The target is a WGR domain-containing protein from Neisseriales, and the sequence here may be just one domain of it.

Target sequence: MIYMINQKEQRFYWLFLQQDLLGTWCVRKISGGLHNNHRREQWFSYEDKLSAAKALSELEYQHRQHGYTYADIEDADYFNLTPQTIEKVLA

The binder is a nanobody (VHH) of 116 residues, starting from: QVQLVESGGGLVRTGGSLRLSCAASGSLFKNSIIKWYRQAPGLQREWIATIVTGRLVFYASSVEGRFTGSRENEETVYLYLNNLEPEDTAVYYCEVFQPELSRDYWGQGTQVTVSS

Computed backbone of the complex, before any changes:
């Protein structure tokens, strides 16, 4: 599970690696505004768990390149982590 | 049964301060987004603040600089209300959104009354 925000756009998202009701491996994205109740849920299906995990990693990278940063405060050490350490925690 | 409970409201004079609490059982605040709203009689519910991290909080312009949100721990969130004005009189609500379950939780609210 990945939780990131974009402060300039006042938006958030979560990414989940999970199976749908048919057992298909998916990346599930929940996104919305920090200043309203508007939320969107999207499901992206893949052949297997590994394919979904690679897609989740690529989505995380793309969001980081567009100004998203990690928002998980319960794990304050994540804010001091390098990209390599973050990848290890997510594995 | 999961419950959200706001507390800390009351009667205070203009210029006074209050600390509101939002408390939950279990780990309701873990991996969630937490927001504060208020509603005065006859008006629409107004968004006030979104607590992203313990110190990273977004505010509505009407309260920025006067209100401070913070996260105490996994069970309690605070909203500090300073320099209160009669226009701040409302029922204050916290909302918790849990994205994994796609669920919203709302408390019953706590009344804040600011007298002149």
């Amino acid at each position: 599970m990945i939780y990131m925000i974009n402060q300039k756009e006042q938006r958030f998202y979560w990414l989940f690696l999970q199976q749908d009701l048919l057992g298909t491996w998916c990346v599930r994205k929940i996104s919305g505004g920090l200043h309203n109740n508007h939320r969107r849920e999207q499901w992206f299906s893949y052949e297997d768990k590994l394919s979904a995990a690679k897609a989740l990693s690529e989505l995380e990278y793309q969001h980081r390149q567009h100004g998203y940063t990690y928002a998980d405060i319960e794990d304050a050490d994540y804010f001091n982590l390098t990209p390599q350490t973050i990848e290890k925690v997510l594995a | 049964q999961v419950q959200l409970v706001e507390s800390g409201g009351g009667l205070v004079r203009t210029g006074g301060s209050l600390r509101l609490s939002c408390a939950a059982s279990g780990s309701l605040f873990k991996n969630s987004i937490i927001k504060w709203y208020r509603q005065a009689p006859g008006l629409q519910r107004e968004w006030i603040a979104t607590i992203v991290t313990g110190r990273l909080v977004f505010y509505a312009s009407s309260v920025e600089g006067r209100f401070t949100g913070s996260r105490e721990n996994e069970e309690t969130v605070y909203l500090y209300l300073n320099n209160l004005e009669p226009e701040d009189t409302a029922v204050y609500y916290c909302e918790v959104f849990q994205p994994e379950l796609s669920r919203d939780y709302w408390g019953q609210g706590t009344q804040v009354t600011v007298s002149s």

The site combines strands, which present the target's I5, F12, W14, F16 and I30 alongside the charged R28 and R39, with loops around L34 and A71. Numbering is sequential along each chain and follows no antibody scheme. All structures and outcomes here are computed predictions, plausible but not verified by measurement. Each trial makes one or more swaps in the parent, the best design so far.

## Trial 1: S32->T/E100->D

The binder's S32, in CDR1, grazes the target's Y3 and W14. E100, in CDR3, rests on target F16 and hydrogen-bonds to R28 through its backbone. Is S32->T/E100->D good or bad for binding?

Result: Neither, by prediction, so the parent stays. D100 keeps the backbone bond but leaves F16, and binder P99 loses target I30. These contacts may be dispensable, though the swaps could also offset each other.

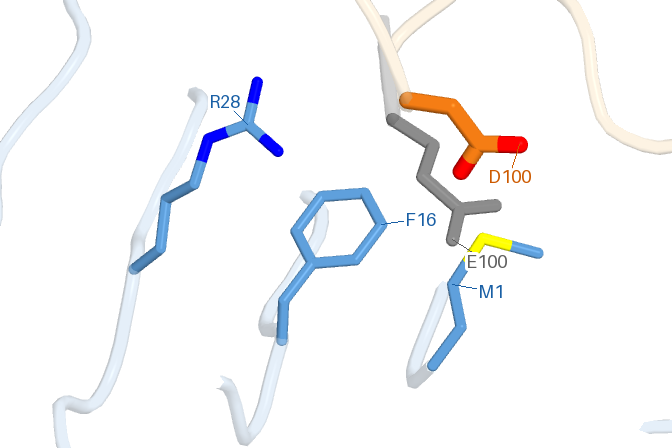
E100->D near target M1, F16 and R28, with the old side chain gray, the new one orange and target residues blue. Dashes in these pictures mark polar contacts in a single prediction; the discussion ignores those that don't recur across predictions.

## Trial 2: T53->I

T53, in the binder's CDR2, lies against target A71. Would T53->I make binding worse or better?

Result: Worse, in the prediction, and the swap is dropped. No reliable pose emerges. A larger side chain with no hydroxyl may fit poorly against this loop.

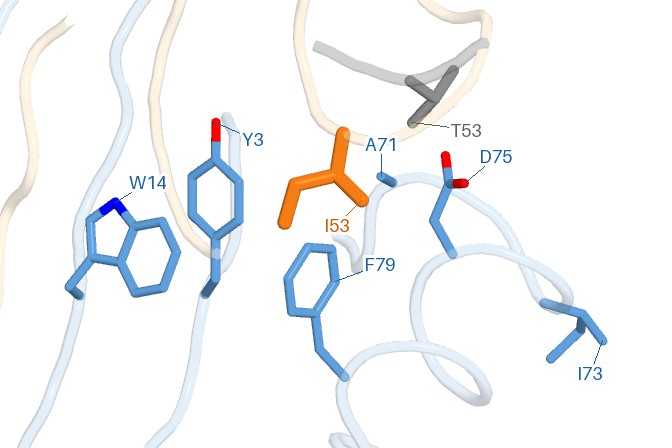
T53->I with target Y3, W14, A71, I73, D75 and F79.

## Trial 3: F97->I/E100->Q

In CDR3, F97 sits against the target's I30 and R39, while E100 meets F16 and R28. How does the F97->I/E100->Q variant bind compared with the parent?

Result: It is predicted to bind far more weakly and is set aside. It cannot be placed with confidence. Losing the flat aromatic ring is a plausible cause, but neither swap is tested alone.

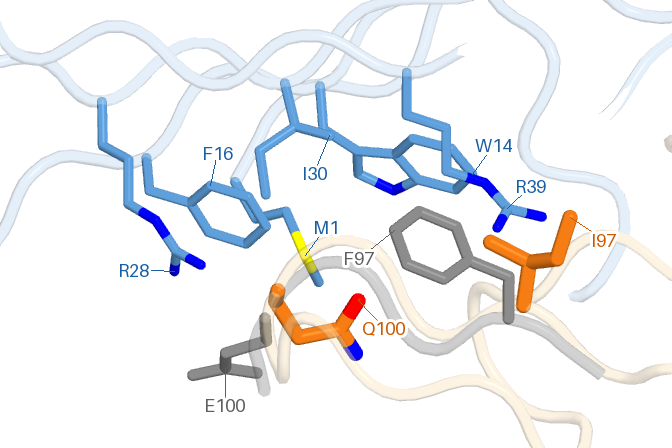
F97->I/E100->Q laid onto the parent's pose, with target M1, W14, F16, R28, I30 and R39.

## Trial 4: T53->S

Serine keeps the hydroxyl of binder T53, which touches target A71, but lacks its methyl group. Should T53->S go into affinity maturation?

Result: Yes; it is predicted to boost binding, and this variant becomes the parent. S53 hydrogen-bonds to the backbone of A71. The binder's framework W47 gains packing and a hydrogen bond with target L34, and the V52 backbone bonds to target Y3. Removing the methyl probably lets CDR2 settle more snugly.

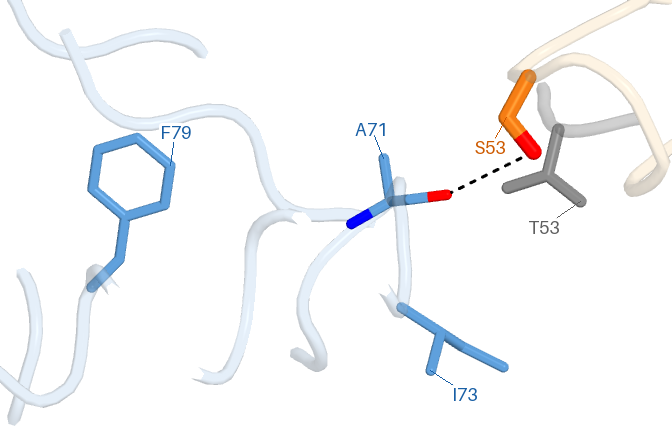
T53->S with target A71, I73 and F79.

## Trial 5: D104->S

D104, in CDR3, forms a salt bridge with target R39. Before D104->S goes on an order sheet, does it hurt binding?

Result: Yes, predicted binding suffers badly, so D104 stays. The variant has no dependable pose. Serine is uncharged, which suggests that R39 needs this acidic partner even with binder E95 available.

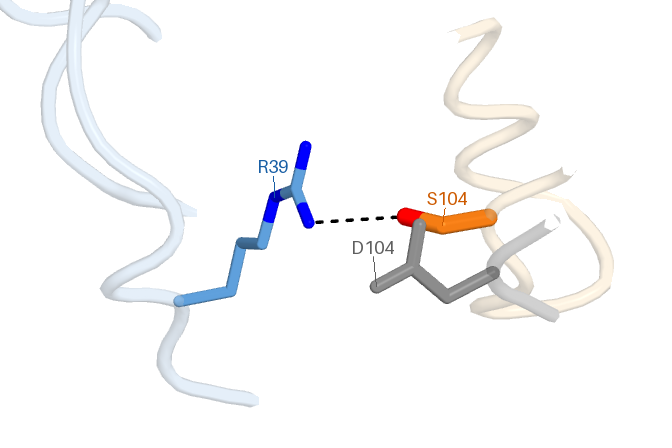
D104->S beside target R39.

## Trial 6: I33->V/V52->F

I33, in CDR1, contacts target Y3 and F12. V52, in CDR2, nestles against target Y3, I5 and A71, its backbone bonded to Y3. What is the expected outcome of I33->V/V52->F?

Result: Binding is expected to be greatly diminished, and the parent stands. No convincing complex forms. Phenylalanine may crowd its neighbours or valine may leave a gap; this pair cannot tell us which.

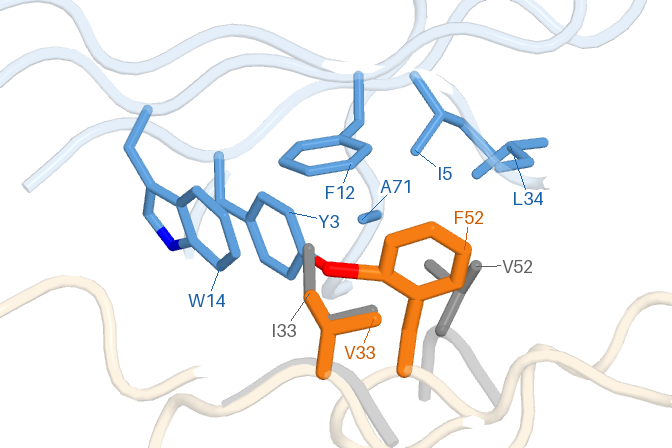
I33->V/V52->F with target Y3, I5, F12, W14, L34 and A71.

## Trial 7: K35->Y

K35, in CDR1, hydrogen-bonds to the backbone of target G33 and N36, touches L34 and lies near the positive R39. Is K35->Y good or bad for binding?

Result: Good, as modelled, and the swap is carried forward. Y35 keeps the G33 bond and L34 contact, gives up the N36 bond, and both leans on and hydrogen-bonds to R39. Replacing charge repulsion with a favorable contact likely explains the gain. Binder V52 also picks up target L34, and binder L56 regains I5.

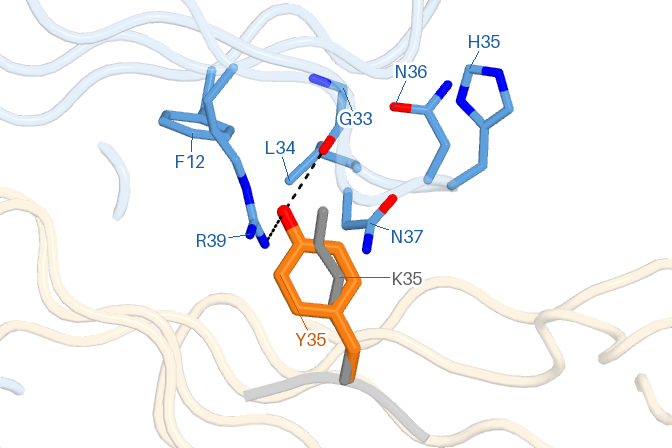
K35->Y with target F12, G33, L34, H35, N36, N37 and R39.

## Trial 8: V52->T

Binder V52 now packs among target Y3, I5 and L34, its backbone still bonded to Y3. Would V52->T make binding worse or better?

Result: Much worse, by prediction, so valine stays. The binder adopts a different pose, with T52 against target S57. Threonine is shaped like valine, so its hydroxyl may simply be unwelcome in these nonpolar surroundings.

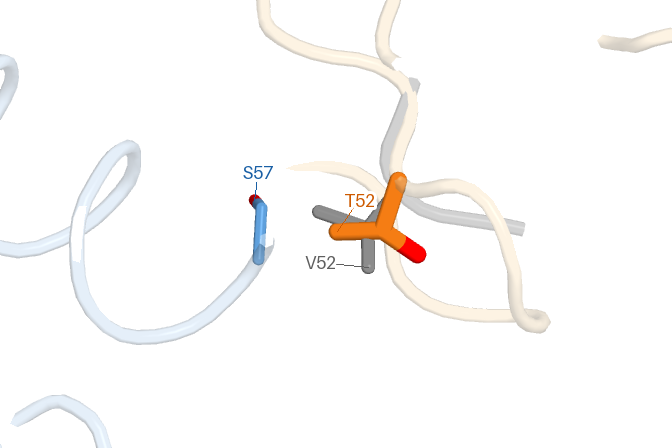
V52->T near target S57, with the parent laid onto the new pose.

## Trial 9: L101->E

L101, in CDR3, only brushes target R28. How does the L101->E variant bind compared with the parent?

Result: It is predicted to bind much as the parent does and is not adopted. E101 also just skims R28, forming no salt bridge. The position seems too peripheral for the charge to help.

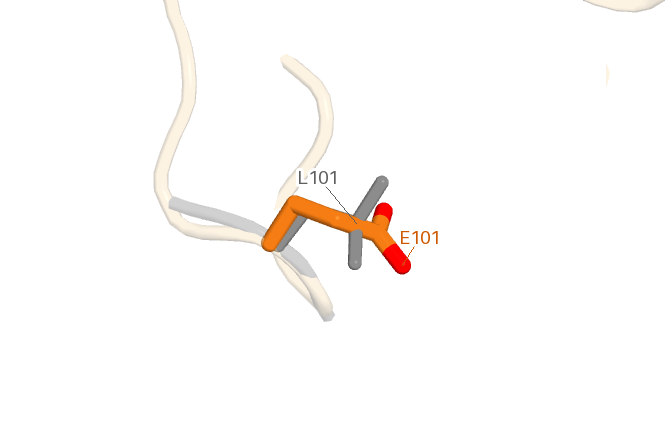
L101->E, with no target residue close enough to draw.

## Trial 10: F58->A

F58, in CDR2, covers target I5, Q7 and L34. Should F58->A go into affinity maturation?

Result: No; it undermines predicted binding. A58 scarcely reaches target Q10 and L34. Binder V57 gains contacts with target I5 and Q7, but V52 loses its Y3 bond and L34 contact, and Y35 its packing against R39. The ring probably both fills space and steadies its neighbours.

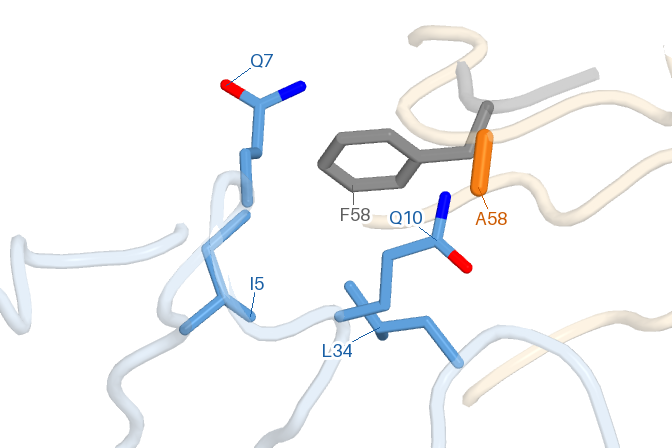
F58->A with target I5, Q7, Q10 and L34.

## Trial 11: N31->G

N31, in CDR1, lies against target M1 and W14. Before N31->G is ordered, does it hurt binding?

Result: Yes, modelled binding suffers, and N31 stays. Glycine loses M1 and only grazes W14, although binder S53 gains a contact with target D72. Lost packing, perhaps with a floppier loop, is the likely cost.

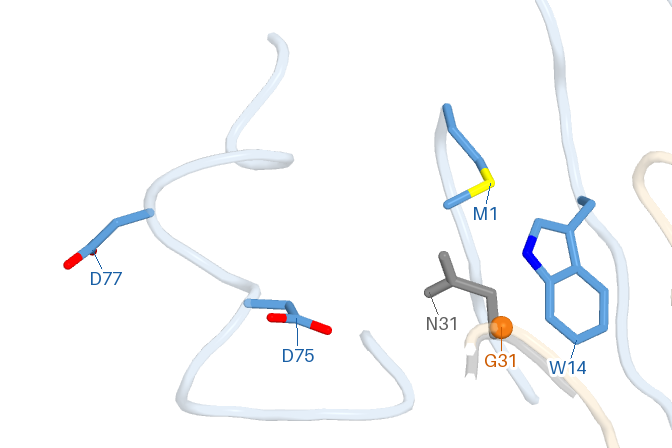
N31->G with target M1, W14, D75 and D77.

## Trial 12: I33->L/L56->R

I33, in CDR1, touches target Y3 and F12, and L56, in CDR2, touches target I5. What is the expected outcome of I33->L/L56->R?

Result: Improved binding is expected, and both swaps enter the parent. L33 reaches W14 as well as Y3 and F12. R56 keeps I5 and hydrogen-bonds to the backbone of target Y70, while binder V52 no longer packs against Y3 and I5. Leucine may fit the aromatic cluster better, and arginine offers a nonpolar stem with a polar tip, but neither can be credited alone.

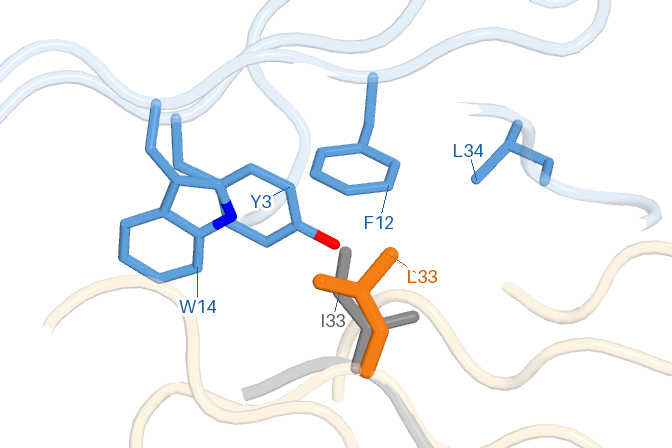
I33->L with target Y3, F12, W14 and L34.

## Trial 13: V52->T/E100->W

The backbone of binder V52 bonds to target Y3. Binder E100 rests on target F16, its backbone bonded to R28. Is V52->T/E100->W good or bad for binding?

Result: Very bad, as computed, and the parent is kept. T52 touches target I5 but lacks the Y3 bond, while W100 keeps the old contacts and adds target Q18. Binder N31, L33 and P99 lose target W14, Y3 and I30 respectively. The fit seems to loosen widely, though this trial alone cannot assign the cause.

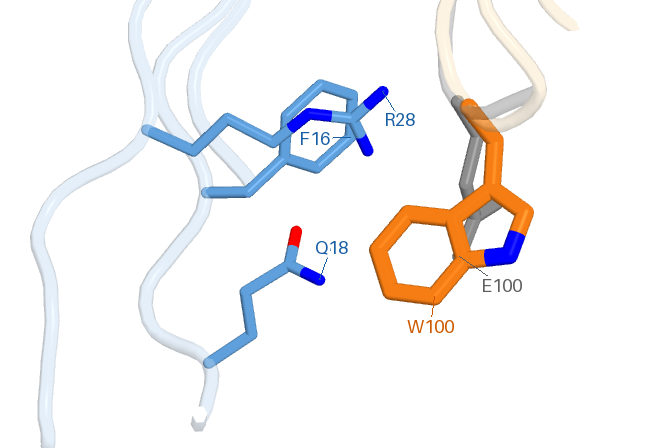
E100->W with target F16, Q18 and R28.

## Trial 14: T50->E

T50, in CDR2, sits against target L34 and hydrogen-bonds to its backbone. Would T50->E make binding worse or better?

Result: Far worse, by prediction, so T50 remains. No trustworthy pose is found. Glutamate probably forces a longer, charged group against L34, and it cannot donate a hydrogen bond as threonine can.

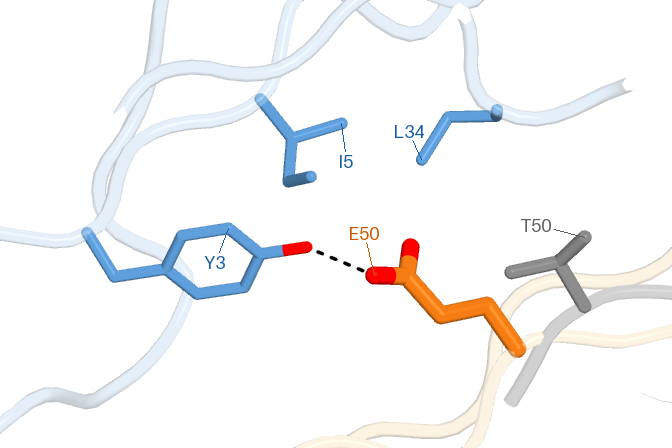
T50->E with target Y3, I5 and L34.

## Trial 15: F97->W/E100->F

In CDR3, F97 contacts target F12, I30 and R39, and E100 meets F16 and R28. How does the F97->W/E100->F variant bind compared with the parent?

Result: It is modelled to bind much more weakly and is discarded. Both new residues keep the old partners, and binder S102 gains a bond to R28. However, binder Y35 loses its hold on R39, and P99 leaves I30. The larger tryptophan may displace its neighbours, but its effect is not isolated.

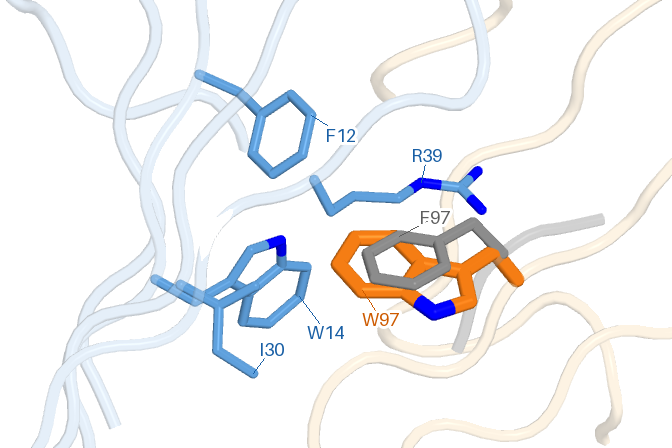
F97->W with target F12, W14, I30 and R39.

## Trial 16: Y35->G/S53->K

Binder Y35 engages target G33, L34 and R39. Binder S53 bonds to the backbone of target A71 and touches D72. Should Y35->G/S53->K go into affinity maturation?

Result: No; it severely undermines predicted binding. G35 makes no lasting contact. K53 loses the A71 bond but touches target Y3 and D72 and forms a salt bridge with D75. Binder Y37 and P99 gain hydrogen bonds, while L33 and V52 lose Y3. The new contacts apparently cannot repay the losses, to which either swap may contribute.

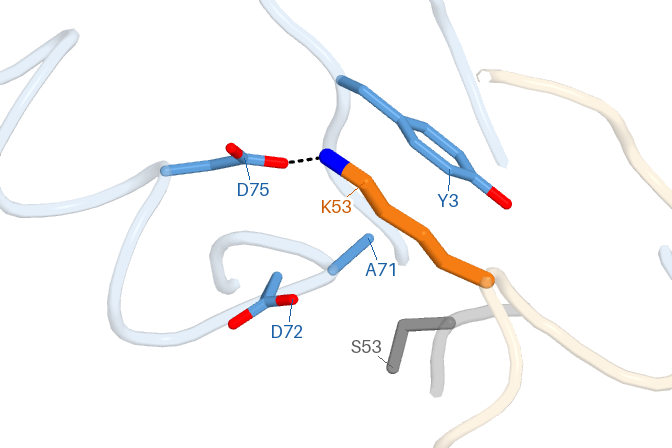
S53->K with target Y3, A71, D72 and D75.

## Trial 17: E100->W

Binder E100 lies on target F16, with a backbone bond to R28. Before E100->W is ordered by itself, does it hurt binding?

Result: No, it is predicted to be essentially neutral, and the parent stays. W100 keeps both contacts and adds target Q18 to no evident benefit. The side chain probably matters little because the hydrogen bond comes from the backbone.

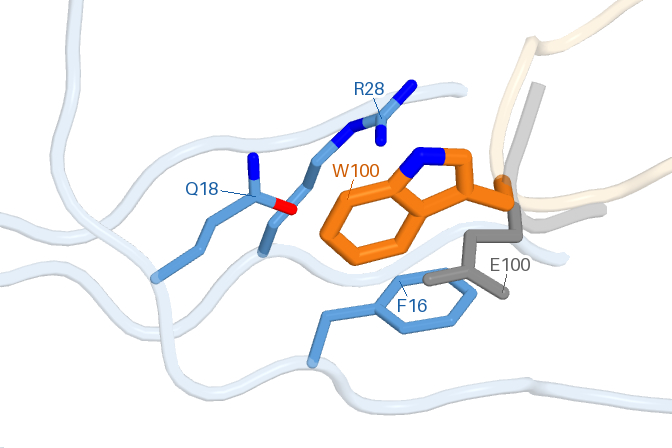
E100->W beside target F16, Q18 and R28.

## Trial 18: Y35->A/D104->Q

The binder's Y35 and D104 both hold target R39, and Y35 also engages G33 and L34. What is the expected outcome of Y35->A/D104->Q?

Result: Sharply diminished binding is expected, so neither swap is kept. A35 has no stable contact, Q104 merely brushes target N37 and R39, and binder L33 loses target Y3. Stripping R39 of these partners is a likely cause, though each swap's share is unknown.

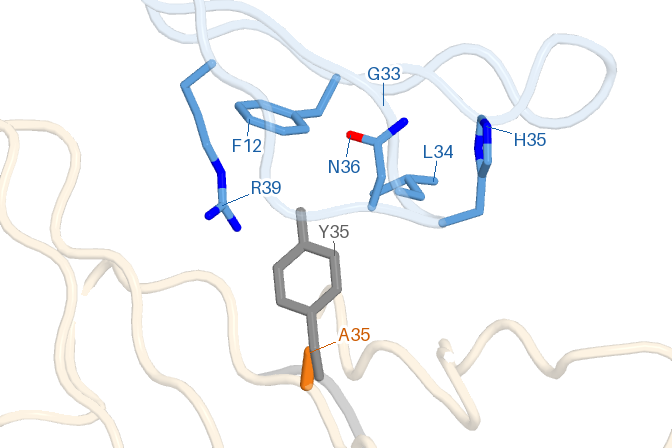
Y35->A with target F12, G33, L34, H35, N36 and R39.

## Trial 19: V52->T

In this parent, binder V52 engages the target through a backbone bond to Y3. Is V52->T alone good or bad for binding here?

Result: Very bad, in the prediction, and valine is retained. T52 touches target I5 and loses the Y3 bond, while binder R56 gains a bond to target T69. These small changes hardly explain so large a drop, but the cost of burying a hydroxyl might. Together with trial 17, this points to V52->T as the cause in trial 13.

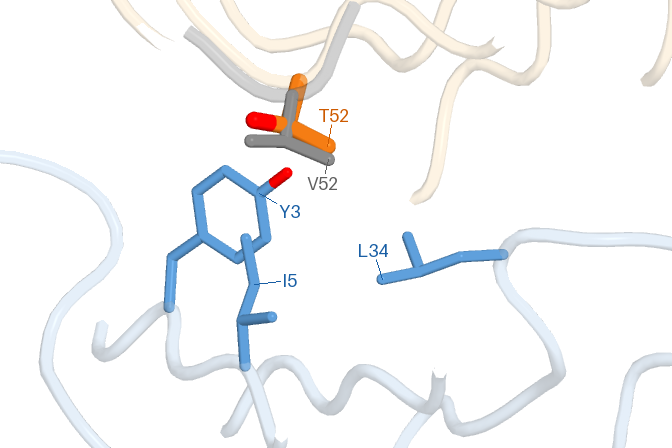
V52->T with target Y3, I5 and L34.

## The best design

The best design comes from trial 12 and carries I33->L/K35->Y/T53->S/L56->R. It is predicted to bind far better than the starting nanobody, with a confidently modelled interface.

Final sequence: QVQLVESGGGLVRTGGSLRLSCAASGSLFKNSLIYWYRQAPGLQREWIATIVSGRRVFYASSVEGRFTGSRENEETVYLYLNNLEPEDTAVYYCEVFQPELSRDYWGQGTQVTVSS

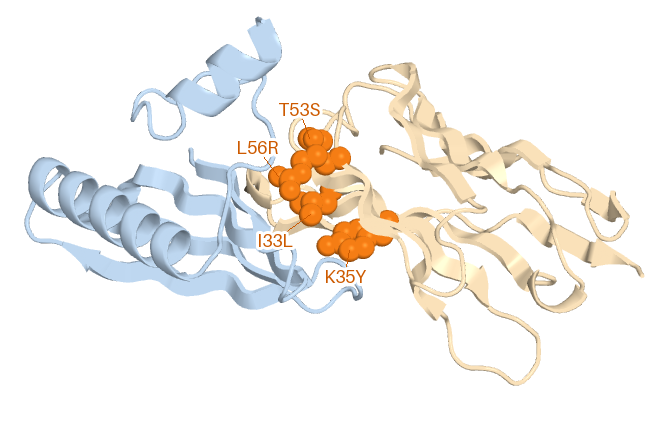
The final complex, with the target pale blue, the binder pale orange and the side chains that differ from the start as orange spheres.

## What this target wants

Around target R39, the predictions favor acids at binder positions 95 and 104, phenylalanine at 97, and tyrosine rather than lysine at 35. Around target I5 and L34, they favor the binder's aromatic W47 and F58, a small hydrogen-bonding T50 and a nonpolar V52. The roles of W47 and E95 rest on contacts alone, and F97 is changed only in pairs.

Serine is favored at binder position 53, against the backbone of target A71, and asparagine over glycine at 31, against M1 and W14. Binder L33 and R56 are favored as a pair, reaching the target's aromatic cluster and Y70 backbone. Positions 100 and 101 appear tolerant.

The predictions argue against removing the charge at binder position 104, adding one at 50, putting threonine at 52 or isoleucine at 53, and trimming away the side chains at 31 or 58. Paired swaps that shrink Y35 or replace F97 are also strongly disfavored.